Researcher: The target is a resolvase/invertase-type recombinase catalytic domain-containing protein from Tissierella: MQDIQRELNNLRSELNKAIIIIKERGKNKTIAERDYRVGLAKEILLLRSLGIPVITISDLCRGNEKIAELKMNRDIAETLYESNM

The starting nanobody, numbered sequentially along its chain, is: DVQLVESGGGLVQPGGSLRLSCAYSGSTDNILAVDWYRQAPGKERELVAGINYGEDTSADSTNYADSVKGRFTISRDSAKNTVYLQMNSLKPEDTAVYYCNALKLTYDDAEDYWGQGTQVTVSS

A model of the two together, with the target as the first chain:
């Protein structure tokens, strides 16, 4: 009886930890997606204002250090979130 | 994907006015900007006016070619998915085919879309 109750309390504790992790990873994914899309949109509009064709804009954004970092952060946050689902 | 249809072109006398419309349809989420270009015969296509979309229409930013500042006004109606170019004090040198261009943010890239154009002729 006591062993079963201890096991149930441990399972509840592990469930609560998992819920906290899922909520935190969901928040981090949302922030990283926003930061990437905002950063990408700003760079695209800047390059367009310089008269650069859209096909070349895509290549320049892929090679841009800041945009690449934001994309990496979005990909990492998405992967971590989906690994908990 | 995104389809653009220009309208409102025609023949007008010098000093007259026209309002061009660019109606867009299809997958219209994440449009970042809409620009008006024009191309006169034998000339390169040139930017006339642009509107960069803000969070709502009050946050939009606009830009104009020097040759049209004070005469042309770009605006949008988000409910109608339409961008307008109000052209006042028209001159013969404004004669051209006018095209709208929409810039869309995709997942990791950008794409732009062109309309087929509308003719504007300024002649007496």
């Amino acid at each position: 009886m006591q062993d079963i109750q201890r096991e149930l309390n441990n399972l509840r504790s592990e469930l609560n930890k998992a819920i906290i992790i899922i909520k935190e990873r969901g928040k981090n994914k949302t922030i990283a997606e926003r930061d990437y899309r905002v950063g990408l949109a700003k760079e695209i509009l800047l390059l367009r204002s310089l008269g650069i064709p859209v096909i070349t804009i895509s290549d320049l954004c892929r090679g841009n250090e800041k945009i690449a970092e934001l994309k990496m952060n979005r990909d990492i946050a998405e992967t971590l979130y989906e690994s908990n689902m | 994907d995104v389809q653009l249809v220009e309208s409102g072109g025609g023949l007008v006398q010098p000093g007259g006015s026209l309002r061009l419309s660019c109606a867009y349809s299809g997958s219209t989420d994440n449009i970042l900007a809409v620009d008006w270009y024009r191309q006169a015969p034998g000339k390169e296509r040139e930017l006339v006016a642009g509107i960069n979309y803000g969070e709502d229409t009050s946050a939009d930013s606009t830009n104009y070619a020097d040759s049209v500042k004070g005469r042309f006004t770009i605006s949008r109606d988000s409910a109608k998915n339409t961008v307008y170019l109000q052209m006042n004090s028209l001159k013969p040198e404004d004669t051209a085919v006018y095209y709208c261009n929409a810039l869309k943010l995709t997942y990791d890239d950008a794409e732009d879309y062109w309309g087929q154009g509308t003719q504007v002729t300024v002649s007496s």

Modeller: All structures and effects here are computed predictions, not measurements.

Researcher: What does Leu103Glu/Asp112Met do in the binder's CDR3?

Modeller: Predicted affinity decreases. Leu103 lies against the target's Ile44 and Arg48. Glutamate forms a salt bridge with Arg48 but gives up Ile44, while Met112 keeps aspartate's contact with the target's Val54 and adds Ile55. Lost nonpolar contact may outweigh the new charge pair, though neither substitution is isolated.

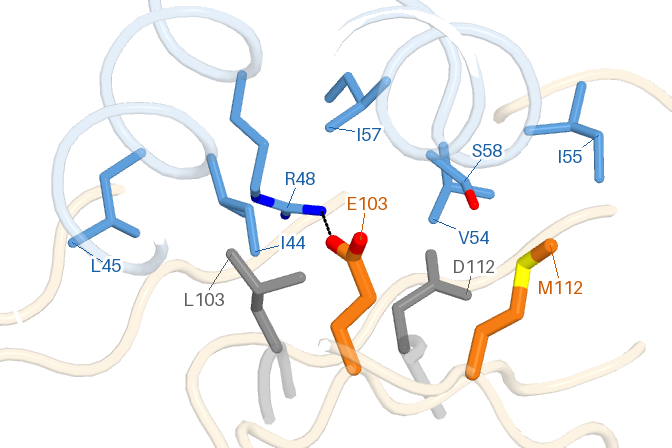
Leu103Glu/Asp112Met near the target's Ile44, Arg48 and Val54, with old side chains gray, new ones orange and target residues blue. The close-ups each come from a single predicted structure, whose polar contacts are dashed; only those that persist from model to model count as bonds in the text.

Researcher: And Leu105Gln, also in CDR3?

Modeller: Predicted binding is stronger, making this the best design so far. Leucine rests on the target's Arg37 and Leu40. Glutamine instead hydrogen-bonds to the Arg37 backbone and lies against Ala41 and Ile44. Its amide plausibly anchors the loop as leucine cannot.

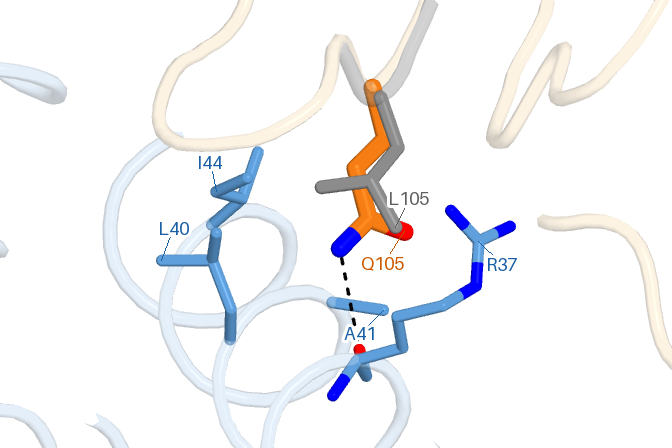
Leu105Gln with the target's Arg37, Leu40, Ala41 and Ile44.

Researcher: Keeping Gln105, what about Asn52Tyr/Asp112Gly?

Modeller: It underperforms badly in silico. Asn52 in CDR2 only grazes the target's Leu45, and Asp112 contacts Val54. The variant has no reliable predicted placement, so contacts cannot explain the result.

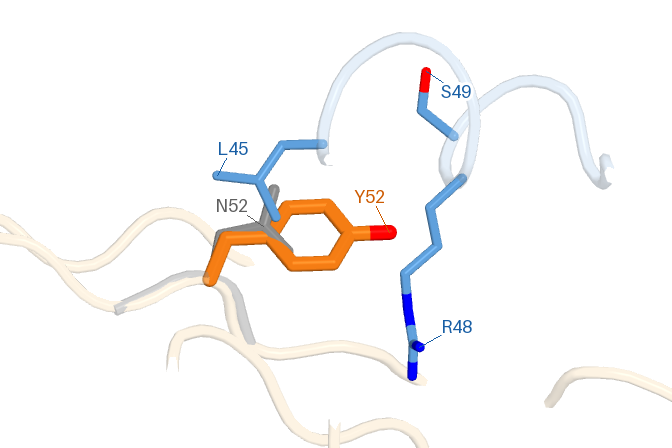
Asn52Tyr, overlaid on the earlier pose, near the target's Leu45 and Arg48.

Researcher: How does Leu32Phe/Asp109Gly fare?

Modeller: Predicted affinity decreases sharply. In CDR1, phenylalanine meets the same target residues as leucine: Ala41, Ile44 and Leu45. Glycine in CDR3 loses Asp109's salt bridge to the target's Arg62, and the binder's Asp108 loses its hydrogen bond to Tyr36. Either ring bulk or the missing aspartate could matter.

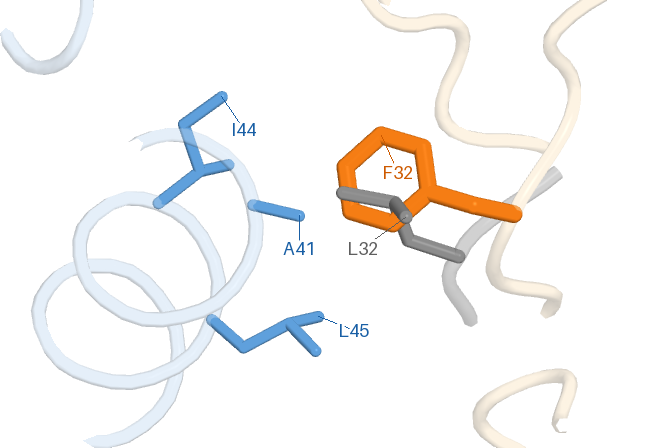
Leu32Phe with the target's Ala41, Ile44 and Leu45.

Researcher: And Leu32Met/Leu103Asn?

Modeller: The pair is predicted to be very harmful. Both leucines cover the target's Ile44, so replacing them together may weaken a shared hydrophobic patch. That is tentative, since the variant has no trustworthy modelled arrangement.

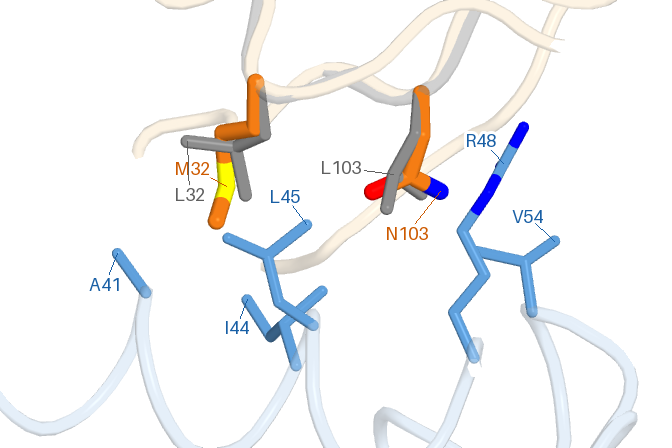
Leu32Met/Leu103Asn, overlaid on the earlier pose, near the target's Ile44, Leu45 and Arg48.

Researcher: What about Leu103Met/Asp109Arg?

Modeller: It is computed to be unfavorable. Methionine retains leucine's contacts and adds the target's Val54. Arg109 loses the salt bridge and hardly reaches the target. A positive charge may be unwelcome near the target's Arg62, but the two effects are not separated.

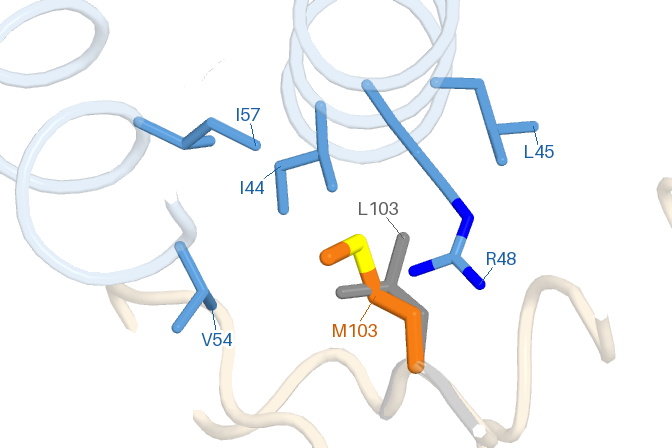
Leu103Met with the target's Ile44, Arg48 and Val54.

Researcher: What happens with Tyr107Arg/Ala110Val in CDR3?

Modeller: It outperforms in silico and becomes the best design so far. Tyr107 rests on and hydrogen-bonds to the target's Arg74. Arginine instead forms a salt bridge with Glu78, despite the like charge of Arg74 nearby. Valine extends alanine's contacts with the target's Ile44 and Ser58 to Val54 and Ile57, apparently filling a mostly nonpolar surface. Either or both could supply the gain.

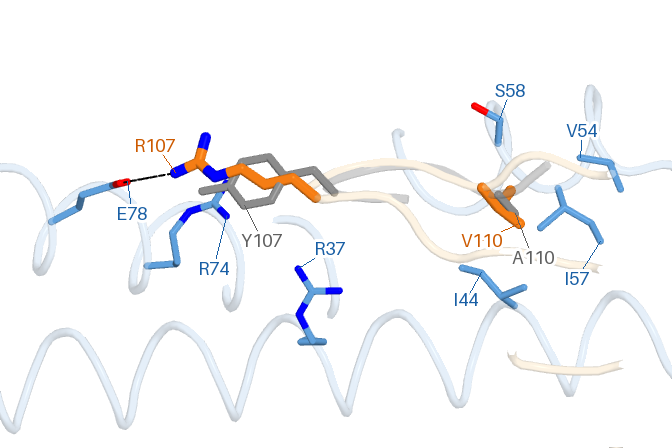
Tyr107Arg/Ala110Val with the target's Ile44, Val54, Ile57, Arg74 and Glu78.

Researcher: With Gln105, Arg107 and Val110 in place, what does Leu103Thr/Gln105Ile do?

Modeller: Predicted binding is weaker. The shorter threonine only brushes the target's Ile44 and Arg48. Isoleucine touches Arg37, Leu40, Ala41 and Ile44 on the target but cannot make glutamine's hydrogen bond to the Arg37 backbone. Broader contact there seemingly fails to offset these losses.

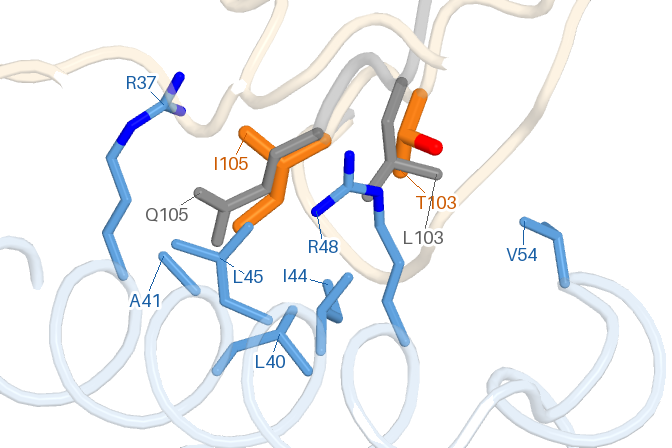
Leu103Thr/Gln105Ile with the target's Arg37, Leu40, Ile44 and Arg48.

Researcher: And Asp109Gly alone?

Modeller: It is predicted to be harmless, with no clear gain, so Asp109 stays. Glycine gives up a hydrogen bond to the target's Ser58 and the Arg62 salt bridge, which therefore look dispensable here. That casts suspicion on Phe32 in the earlier pair, although the background differs.

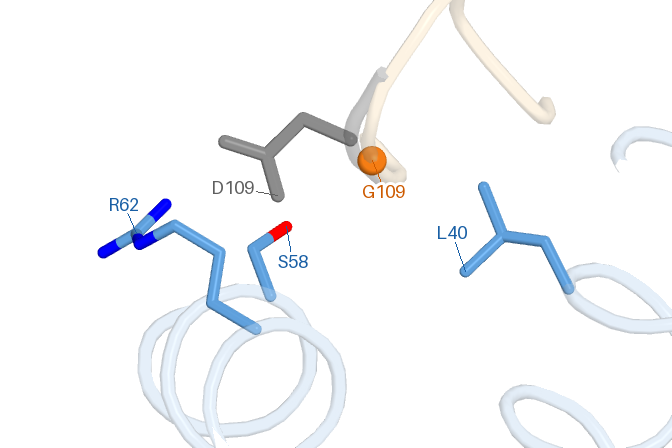
Asp109Gly with the target's Leu40, Ser58 and Arg62.

Researcher: How about Arg107Asn/Asp112Ile?

Modeller: Predicted affinity decreases greatly. Neutral asparagine cannot reproduce arginine's salt bridge to the target's Glu78, and isoleucine removes the acidic group beside Val54. With no dependable placement for the variant, the cause remains unclear.

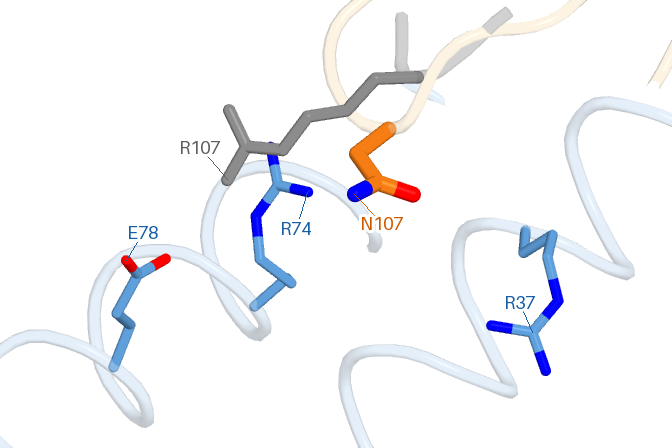
Arg107Asn with the target's Arg37, Arg74 and Glu78.

Researcher: What does Ala33Tyr do in CDR1?

Modeller: It is computed to be strongly unfavorable. Alanine scarcely meets the target's Leu45 and Arg48, whereas tyrosine leans on Arg48. Meanwhile the binder's Leu103, Val110 and Asp108 lose their respective contacts with Ile44, Val54 and Tyr36. The large ring probably disturbs how CDR3 sits.

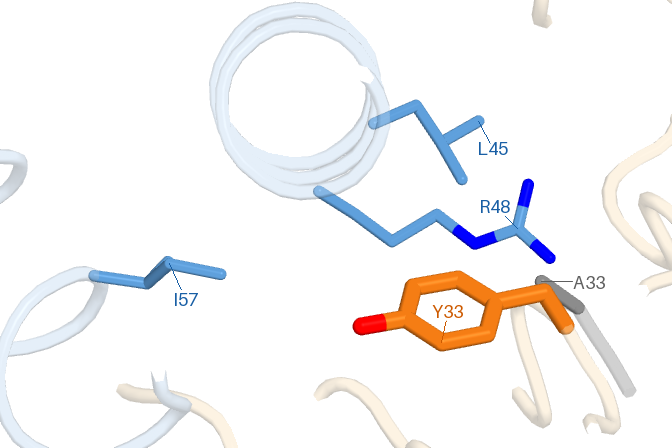
Ala33Tyr with the target's Leu45, Arg48 and Ile57.

Researcher: And Arg107Tyr/Asp109Gly?

Modeller: This variant underperforms in silico. Tyrosine lies against the target's Arg74 and hydrogen-bonds to Glu78, replacing the salt bridge, while glycine again loses Ser58 and Arg62. Since Asp109Gly alone is neutral in this background, the comparison suggests that Arg107's charge pairing is worth keeping.

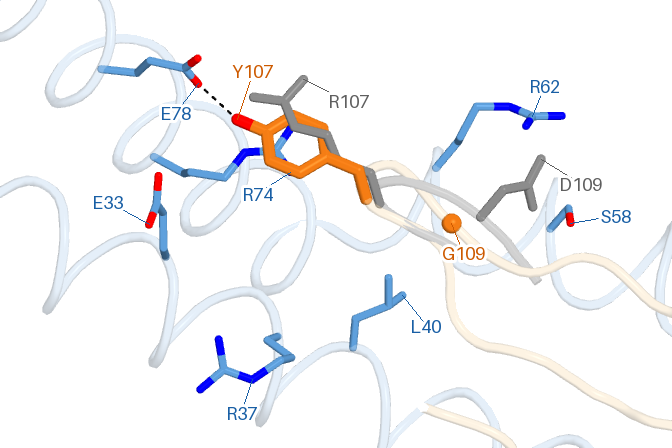
Arg107Tyr/Asp109Gly with the target's Ser58, Arg62, Arg74 and Glu78.

Researcher: What about Asn101Thr/Arg107Phe in CDR3?

Modeller: Predicted binding is much weaker, and the binder shifts. Phenylalanine leaves the target's Glu78 for Glu33 and Arg37. Thr101 meets the target's Ile55, whereas asparagine only skims Arg48. The binder's Leu32 and Leu103 lose Ala41 and Ile44 respectively, so the cost may be spread across the interface.

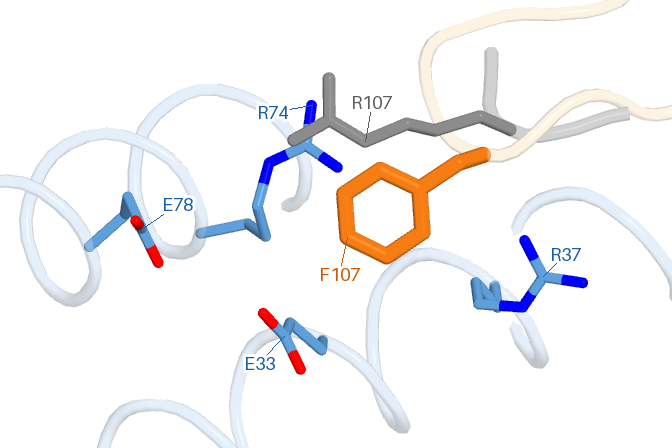
Arg107Phe with the target's Glu33, Arg37, Arg74 and Glu78.

Researcher: And Ser58Tyr in the binder's CDR2?

Modeller: Predicted affinity is essentially unchanged, so serine stays. Neither side chain makes a steady target contact. A salt bridge appears between the binder's Glu55 and the target's Arg37, without evident benefit.

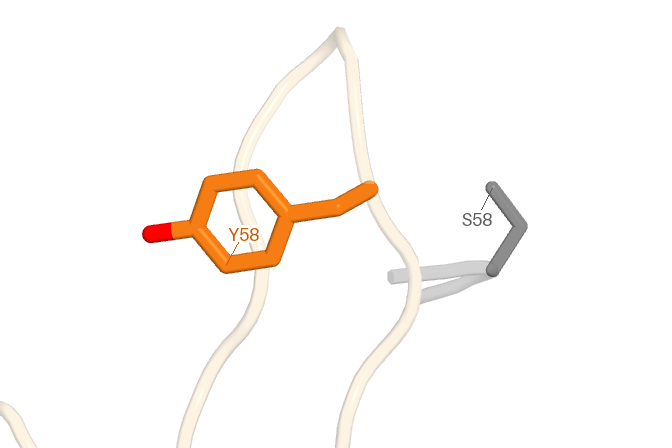
Ser58Tyr, with the old binder overlaid on the new pose and no target residue close enough to draw.

Researcher: How does Asp108Ser/Asp109Thr fare?

Modeller: It is predicted to be very harmful. Ser108 still hydrogen-bonds to the target's Tyr36 and Arg74, and Thr109 to Ser58, but the salt bridges to Arg74 and Arg62 vanish. Because position 109 tolerates glycine, Asp108's charge is the likelier loss, although threonine or the removal of both charges could contribute.

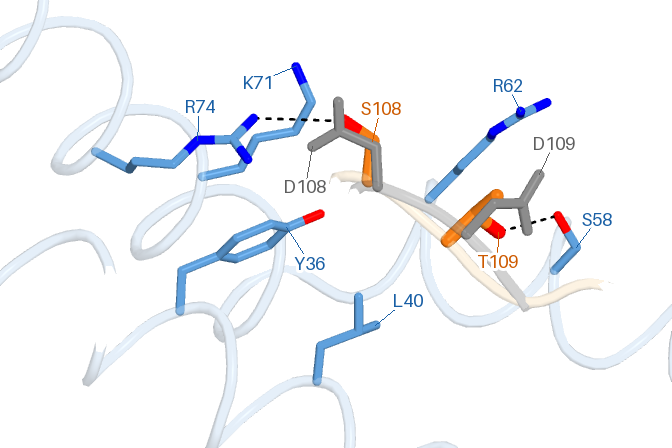
Asp108Ser/Asp109Thr with the target's Tyr36, Ser58, Arg62 and Arg74.

Researcher: What does Leu103Tyr do?

Modeller: It performs about equally in silico, and leucine stays. Tyrosine keeps the target's Arg48 and trades Ile44 for Val54, while the binder's Val110 loses Val54 and Ser58. The gains and losses may simply balance.

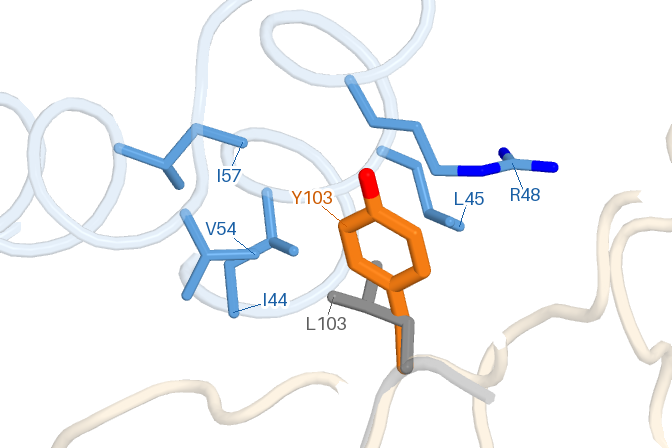
Leu103Tyr with the target's Ile44, Arg48 and Val54.

Researcher: Which design is best overall?

Modeller: The one carrying Leu105Gln/Tyr107Arg/Ala110Val. Its predicted binding is much stronger than the starting design's, with moderate confidence in the modelled interface. Its sequence is: DVQLVESGGGLVQPGGSLRLSCAYSGSTDNILAVDWYRQAPGKERELVAGINYGEDTSADSTNYADSVKGRFTISRDSAKNTVYLQMNSLKPEDTAVYYCNALKQTRDDVEDYWGQGTQVTVSS

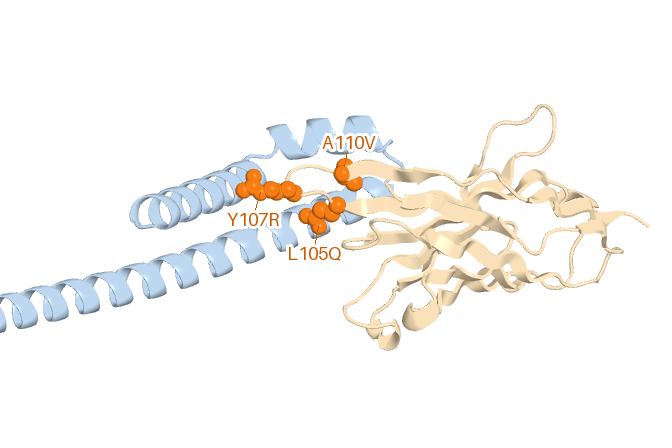
The final complex, with the target pale blue, the binder pale orange and side chains that differ from the start as orange spheres.

Researcher: What does this target want from a binder?

Modeller: The predictions favor nonpolar cover for its helical surface around Ala41, Ile44, Val54 and Ile57, supplied by the binder's Leu32, Leu103 and Val110, with tyrosine also tolerated at 103. Binder position 105 favors glutamine, whose amide reaches the target's Arg37 backbone.

Around that patch, they favor complementary charges: the binder's Arg107 for the target's Glu78, and probably Asp108 for Arg74 and Tyr36. The binder's Asp35 pairs with Arg48 but is never varied, while Asp109's bridge to Arg62 appears optional.

They disfavor a bulky ring at binder position 33, and possibly at 32. Variants that shorten Leu103 or replace Asp112 also fare worse, though always alongside another substitution. Avoid adding contacts at the expense of the existing fit of CDR3.